# Mutating a nanobody against a clostridial UPF0102 protein

The target was the UPF0102 protein E7335_08260 from Clostridia, possibly just one domain of it.

Target sequence: MNEHYRILTGENVAEEYLVSRGAKVLERNFRTRVGEIDLIVEMNGCIAFVEVKRRSTPRFGRPADAVTPAKRRKIILCAKQYIAMHHITSTRLRFDVVELTPGSINHIPGAFDATGMA

Starting nanobody: QVQLVESGGGLVQAEGSLRLSCLVSGDISSFLAQGWYRQAPGKQREFVARILIPNIIKYADSVRGRFTISKDNSKKTLYLQMGSLQPEDTAVYYCRLDDDGAYWGQGTQVTVSS

The predicted pose of the binder on its target:
């Protein structure tokens, strides 16, 4: 990754951050007809489906609220396709947000779940 | 448009030290990463060191333990402290800032004689 890095994006930074904290990358930029997932990692026996968000200024309130219900639905549907494709049946699943602001990164584990979505 | 100006290069004997500076016309802390790359004659530009937000530091294996990257946000300056220099460290050293694209300085020559 480091020696031939052509373009550094928010997703690349989020990936390096999560890896530095023990994550193992399973998939990058996973796309389906219904949506896409920026990053899929394994952390602490859990598979996390990660949405990376960039903001130009720090936010007040909950950073996870930046993922709209419509976007959450797309991520959940896309994650279901990933789970089916890889025959995942017993591993814990989680939906995370990594928020980037100037000079800062905030990882919000379990920012939302499928049970709260209509 | 952000501008990057490197300084501190020069000729040094093997086992010597140099400190490179990169003066940035804007706020360096707002970039996703701040780093140093180098290009030896006849070779491709290669990664040396970088700081990712918030403060994740990475080094190329060839310089780990000998080089130290740092920054001073108030002086808008990125630094590379180079120690235990060897002839194979001879290169043009480039400062780079990353923010969904790359901004490069013009480089500063470092020459290490045996």

Both chains are numbered sequentially, with no antibody numbering scheme. Every structure and binding effect described here was computed, not measured.

The starting site covered the target's N-terminal loop (Tyr5 to Thr9), a helix bearing Val13, Glu16 and Tyr17, the strand residue Arg54, and a turn and strand around Gly103 and Ile105. Each variant was built on the running best, initially the starting nanobody, and compared with it.

## D99Q

The nanobody's Asp99, in CDR3, formed a salt bridge with target Arg54. With glutamine there, predicted binding was weaker than that of the running best. No reliable pose emerged. Glutamine can hydrogen-bond but has no charge, so the attraction to arginine probably mattered.

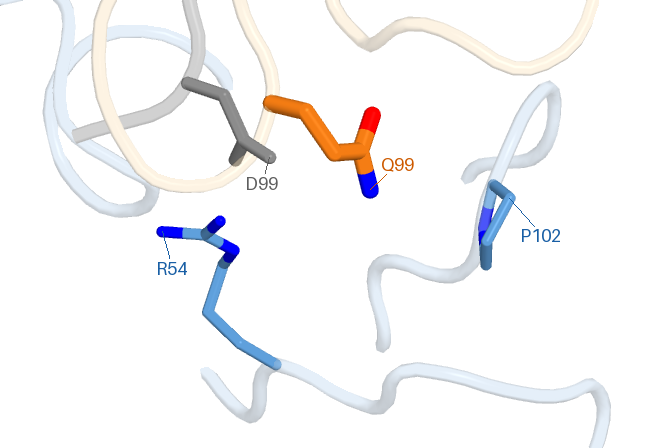
D99Q near target Arg54 and Pro102, with the old side chain gray, the new one orange and target residues blue. Only one of the repeated predictions is pictured each time, with dashes for its possible hydrogen bonds; a bond that most other predictions lack is treated as absent in the text.

## R50I

Arg50, in CDR2, paired with target Glu16. Checked in silico, R50I looked like a wash and was not kept. Isoleucine only grazed target Leu8, suggesting that the salt bridge had contributed little overall.

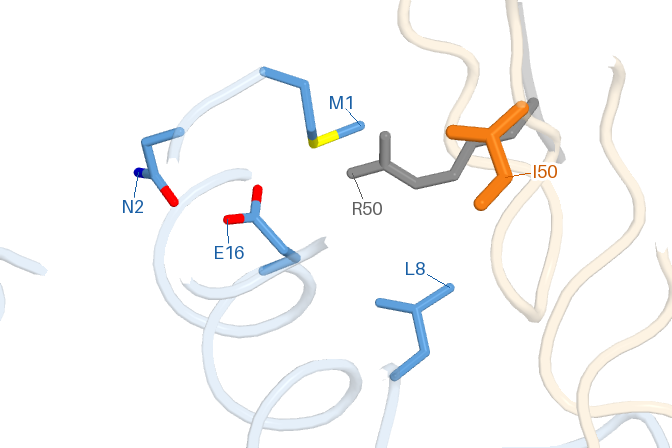
R50I with target Met1, Asn2, Leu8 and Glu16.

## P54S

The nanobody's Pro54, in CDR2, rested against target Tyr17 and Ile105. P54S did essentially nothing to predicted binding and was set aside. Serine kept only the Ile105 contact. Nearby, the nanobody's Ile53 traded target Val13 and Gly103 for Thr101, and CDR1 exchanged a hydrogen bond to Gly103 for one to Arg54. These shifts may have cancelled out.

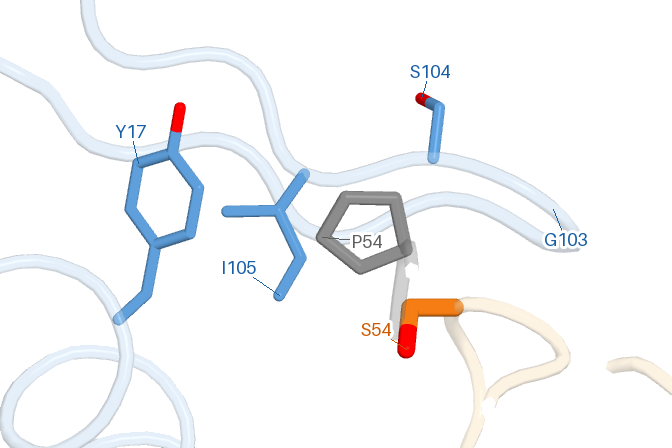
P54S with target Tyr17, Gly103, Ser104 and Ile105.

## S29L

Ser29, in CDR1, shared a backbone hydrogen bond with target Gly103. The computed outcome of S29L was no real change in binding, so serine stayed. Leucine lay against target Pro102, and new hydrogen bonds reached target Arg54 and Tyr5, perhaps offsetting the loss of the nanobody's Asp100 salt bridge.

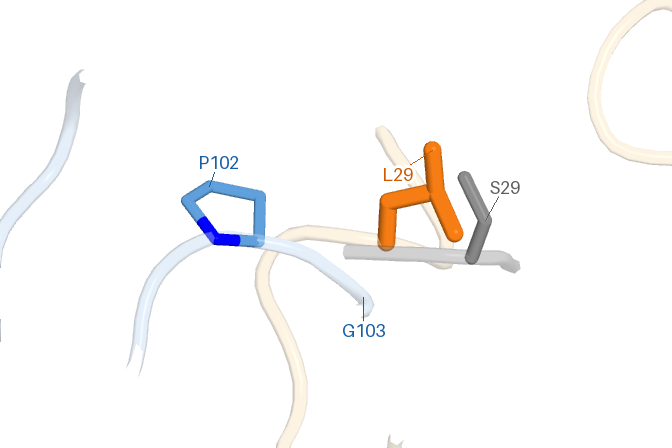
S29L beside target Pro102 and Gly103.

## A33S

The nanobody's Ala33, in CDR1, just brushed target Leu8. The serine variant was predicted to bind more weakly than the running best, and it had no dependable pose. So light a contact explains little, though a hydroxyl may be unwelcome in a tight, nonpolar spot.

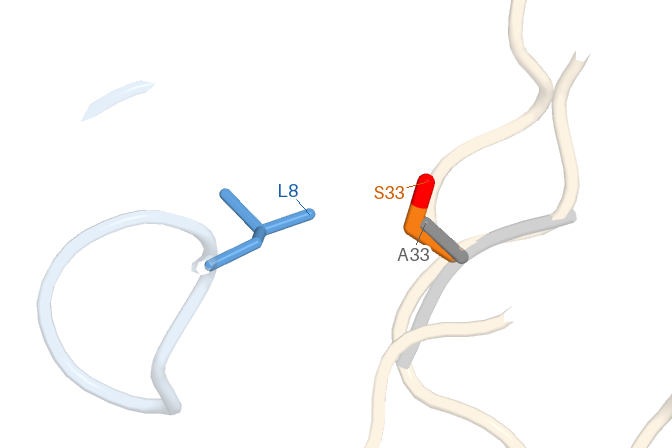
A33S beside target Leu8.

## P54G and I56V

In CDR2, Pro54 touched target Tyr17 and Ile105, while Ile56 leaned on Tyr17. In silico, the two mutations looked like an upgrade, and this variant became the running best.

Gly54 scarcely reached Ile105, but Val56 contacted both Tyr17 and Ser20 on the target helix. The nanobody's Ile53 moved from target Val13 toward Ser104, and Ser29 lost its bond to Gly103. A smaller, more flexible loop may have settled better, although neither mutation could be credited alone.

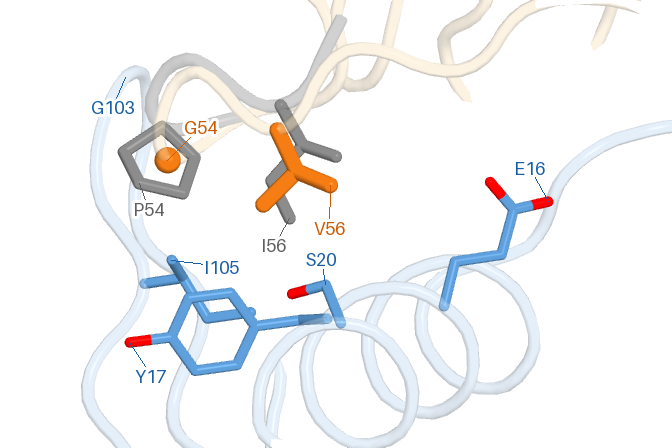
P54G and I56V with target Glu16, Tyr17, Ser20, Gly103 and Ile105.

## R96W

Arg96, at the base of CDR3, hydrogen-bonded to the backbone of target Arg6. R96W reduced predicted binding relative to the running best. Tryptophan lay against target Leu8 and CDR1 gained contacts, but the nanobody's Asp99 and Asp100 both lost their salt bridges to target Arg54. The rigid ring probably pushed CDR3 out of place.

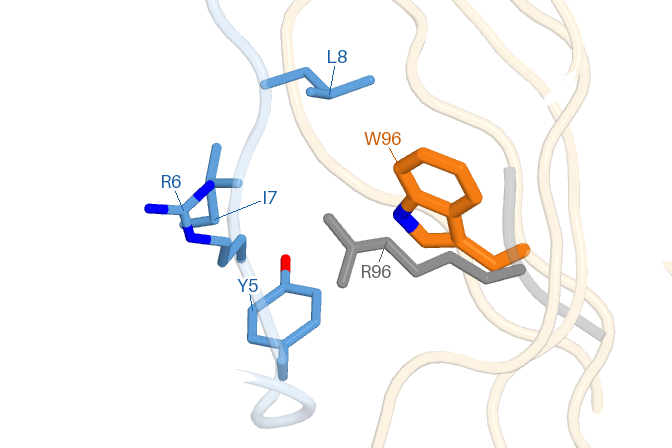
R96W with target Tyr5, Arg6, Ile7 and Leu8.

## R50A

The nanobody's Arg50 now touched target Leu8 as well as pairing with Glu16. The modelled outcome of R50A was no real change in binding, and arginine was retained. Alanine made no lasting contact, but the nanobody's Lys58 took over the bridge to Glu16. As with isoleucine, the arginine appeared dispensable.

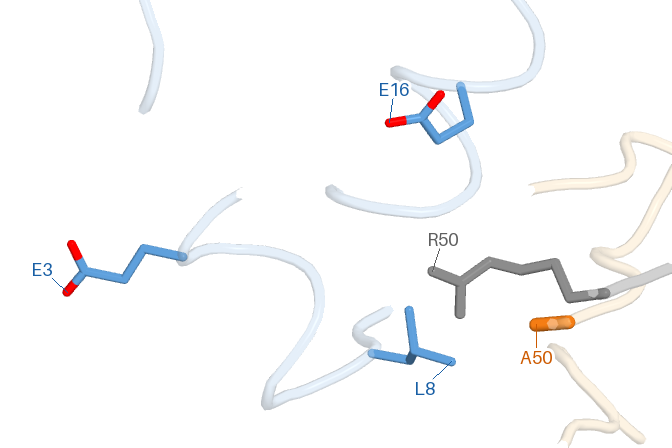
R50A with target Glu3, Leu8 and Glu16.

## L32P and D100I

Leu32, in CDR1, nestled against target Thr9, Val13 and Arg54, and Asp100, in CDR3, formed a salt bridge with that arginine. With both mutations, predicted binding was far weaker than that of the running best. No credible pose was found. Proline restricts the backbone and isoleucine removes a charge, so either or both could have been responsible.

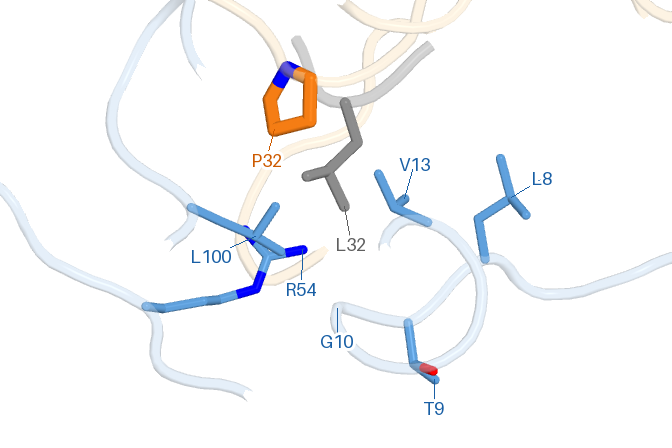
L32P, one of the two mutations, with target Leu8, Thr9, Gly10, Val13, Arg54 and Leu100.

## A33W

The nanobody's Ala33 still lay at the edge of target Leu8. Checked computationally, A33W looked like a major downgrade, with no trustworthy pose. There was probably no room for an indole ring. Together with the serine result, this suggested a position suited to something small and nonpolar.

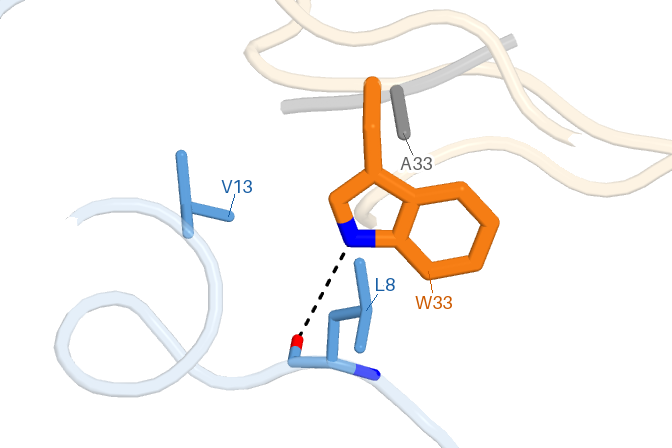
A33W near target Leu8 and Val13.

## N55D

Asn55, in CDR2, had no persistent contact with the target. N55D did essentially nothing to predicted binding and was not adopted. Aspartate found no partner either, so the added charge presumably faced solvent.

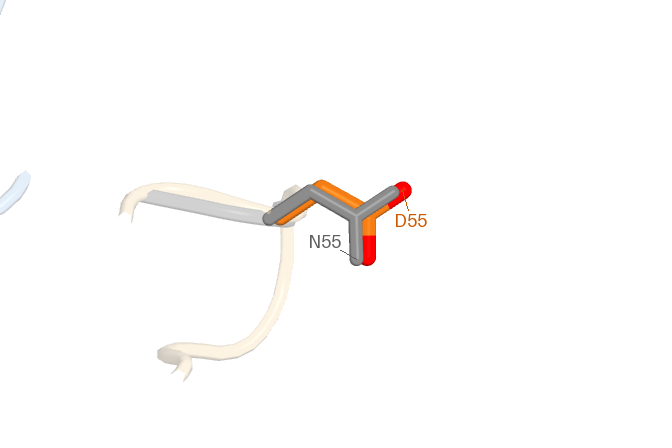
N55D, with no target residue close enough to be drawn.

## L32Y and V56I

The nanobody's Leu32 touched target Thr9, Val13 and Arg54, while Val56 met Tyr17 and Ser20. The predicted outcome of the two mutations was a loss of binding. Tyrosine kept leucine's partners and added target Gly10 and Leu100, and isoleucine kept valine's. The contacts did not explain the loss, though either larger side chain might have caused crowding.

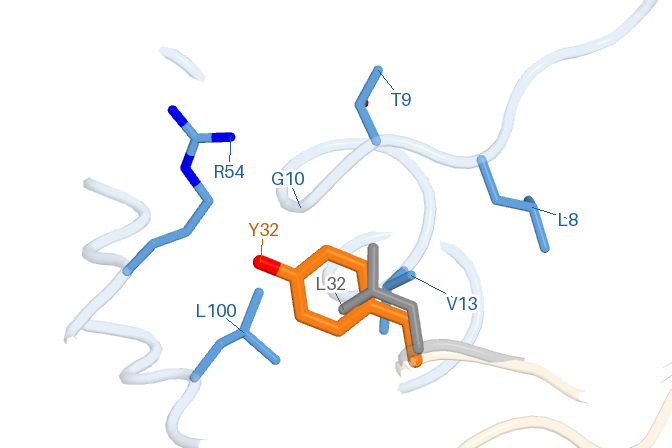
L32Y, one of the two mutations, with target Leu8, Thr9, Gly10, Val13, Arg54 and Leu100.

## R96S

The nanobody's Arg96 still bonded to the backbone of target Arg6. The serine variant was predicted to bind more strongly than the running best and replaced it.

Serine itself made no sustained contact. Instead, hydrogen bonds appeared from the nanobody's framework Gln44 to target His4, from the Phe47 backbone to target Glu3, and from Asp98 to target Tyr5. Removing a long side chain probably let the target's N-terminal loop lie along the nanobody, room that tryptophan would not have provided.

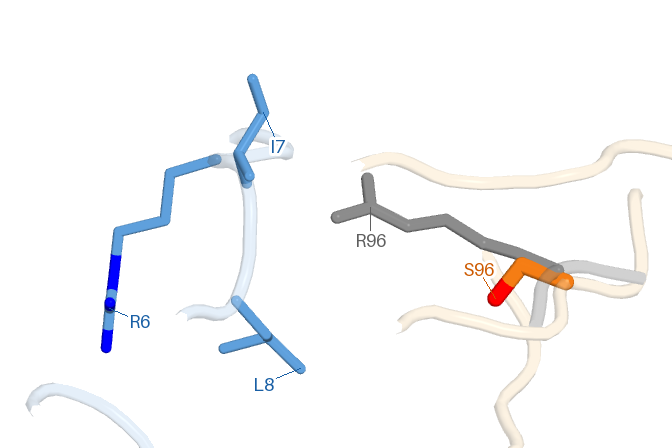
R96S with target Arg6, Ile7 and Leu8.

## I53L

Ile53, in CDR2, sat against target Gly103, Ser104 and Ile105. In silico, I53L looked like an upgrade, and it joined the running best.

Leucine kept those partners and also reached target Leu100. The nanobody's Leu32 gained target Leu8 and Gly10, and Leu52 shifted from Val13 to Leu8, while Arg50 let go of Leu8 and Glu16. Leucine branches farther from the backbone than isoleucine, which may have let it sit deeper in this nonpolar patch.

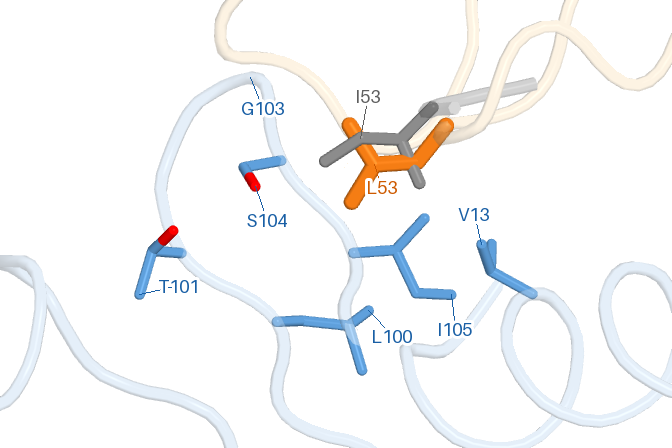
I53L with target Val13, Leu100, Thr101, Gly103, Ser104 and Ile105.

## L32Y

The nanobody's Leu32 was now surrounded by target Leu8, Thr9, Gly10, Val13 and Arg54. L32Y alone sharply reduced predicted binding. Tyrosine touched just Val13 and Leu100, while the nanobody's Ser30, Leu52 and Leu53 lost target Pro102, Leu8 and Leu100, respectively. The Arg50 bridge to target Glu16 returned without compensating. The ring seemed too large for the hollow, which would also fit the earlier tyrosine variant.

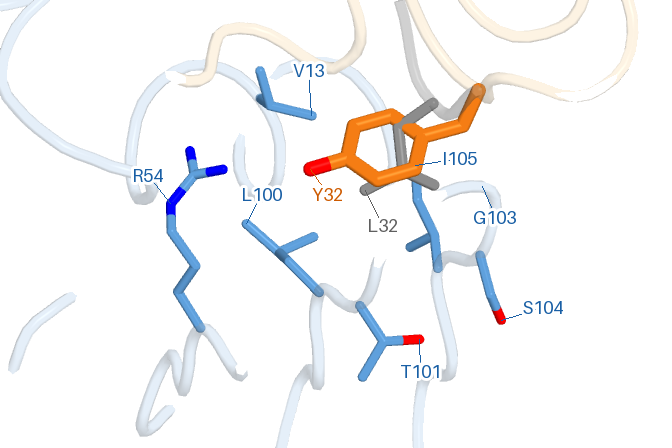
L32Y, with the old nanobody laid onto the new pose, among target Val13, Arg54, Leu100, Thr101, Gly103, Ser104 and Ile105.

## L53I and V56I

The nanobody's Leu53 contacted target Leu100 and Gly103 through Ile105, and Val56 contacted Tyr17 and Ser20. The computed outcome of restoring both isoleucines was a large loss of binding.

Ile56 kept the same partners, but Ile53 no longer reached Leu100. The nanobody's Leu32 and Leu52 came away from target Leu8, and salt bridges gained to target Glu16 and Glu3 did not make up for it. This largely reversed the packing that came with I53L, although V56I may have shared in the loss.

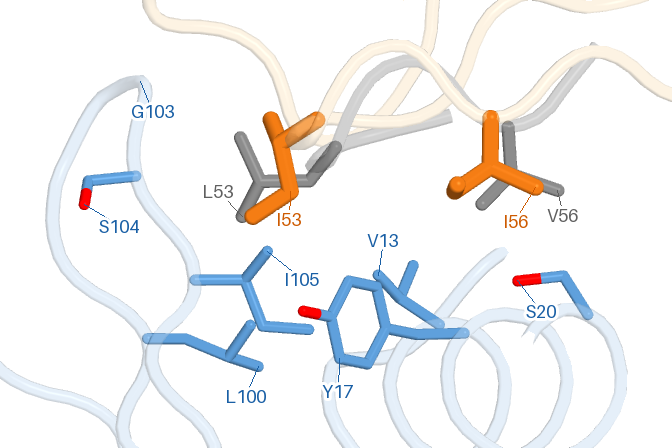
L53I and V56I with target Val13, Tyr17, Ser20, Leu100, Gly103, Ser104 and Ile105.

## L32G

The nanobody's Leu32 filled the space among target Leu8, Thr9, Gly10, Val13 and Arg54. With glycine there, predicted binding was far weaker than that of the running best, and no convincing pose remained. Removing the side chain probably emptied the hollow and loosened CDR1.

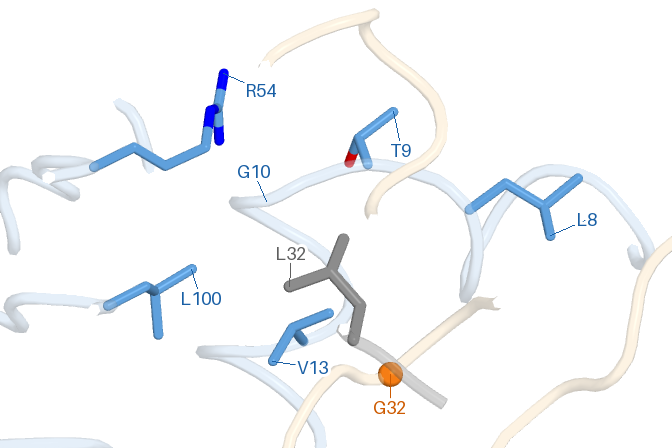
L32G with target Leu8, Thr9, Gly10, Val13, Arg54 and Leu100.

## The resulting design

The best design overall carried I53L, P54G, I56V and R96S. It was predicted to bind far better than the starting nanobody, with moderate confidence in the modelled interface.

Final nanobody: QVQLVESGGGLVQAEGSLRLSCLVSGDISSFLAQGWYRQAPGKQREFVARILLGNVIKYADSVRGRFTISKDNSKKTLYLQMGSLQPEDTAVYYCSLDDDGAYWGQGTQVTVSS

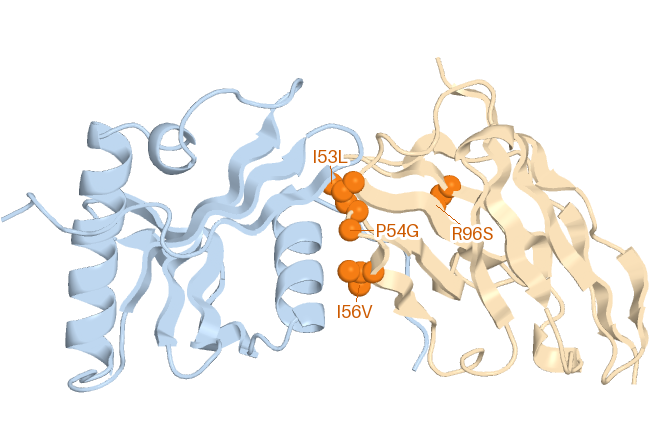
The whole final complex, with the target pale blue, the nanobody pale orange and side chains that differ from the start as orange spheres.

## What this target wants from a binder

The predictions favored well-fitted aliphatic side chains at the center. The nanobody's Leu32 suited the hollow between target Leu8, Val13 and Arg54, where tyrosine and glycine both fared badly. Leu53 suited the patch around target Leu100 and Ile105, and Val56 beside target Tyr17 and Ser20 was favored as a pair with Gly54.

They also favored negative charge facing target Arg54, supplied by Asp99 and Asp100, with the clearer evidence for Asp99. Salt bridges to target Glu16 appeared to matter less, and nanobody positions 29, 50 and 55 tolerated the mutations tried.

Finally, the models favored space for the target's N-terminal loop. With a small serine at nanobody position 96, target Asn2 to Tyr5 ran along framework residues 44 to 47, and Tyr5 met the nanobody's Tyr37, Asp98, Ala102 and Trp104. The changes they disfavored were bulk at 96, a polar or large replacement for Ala33, a poor size match at 32, and removal of the charge at 99.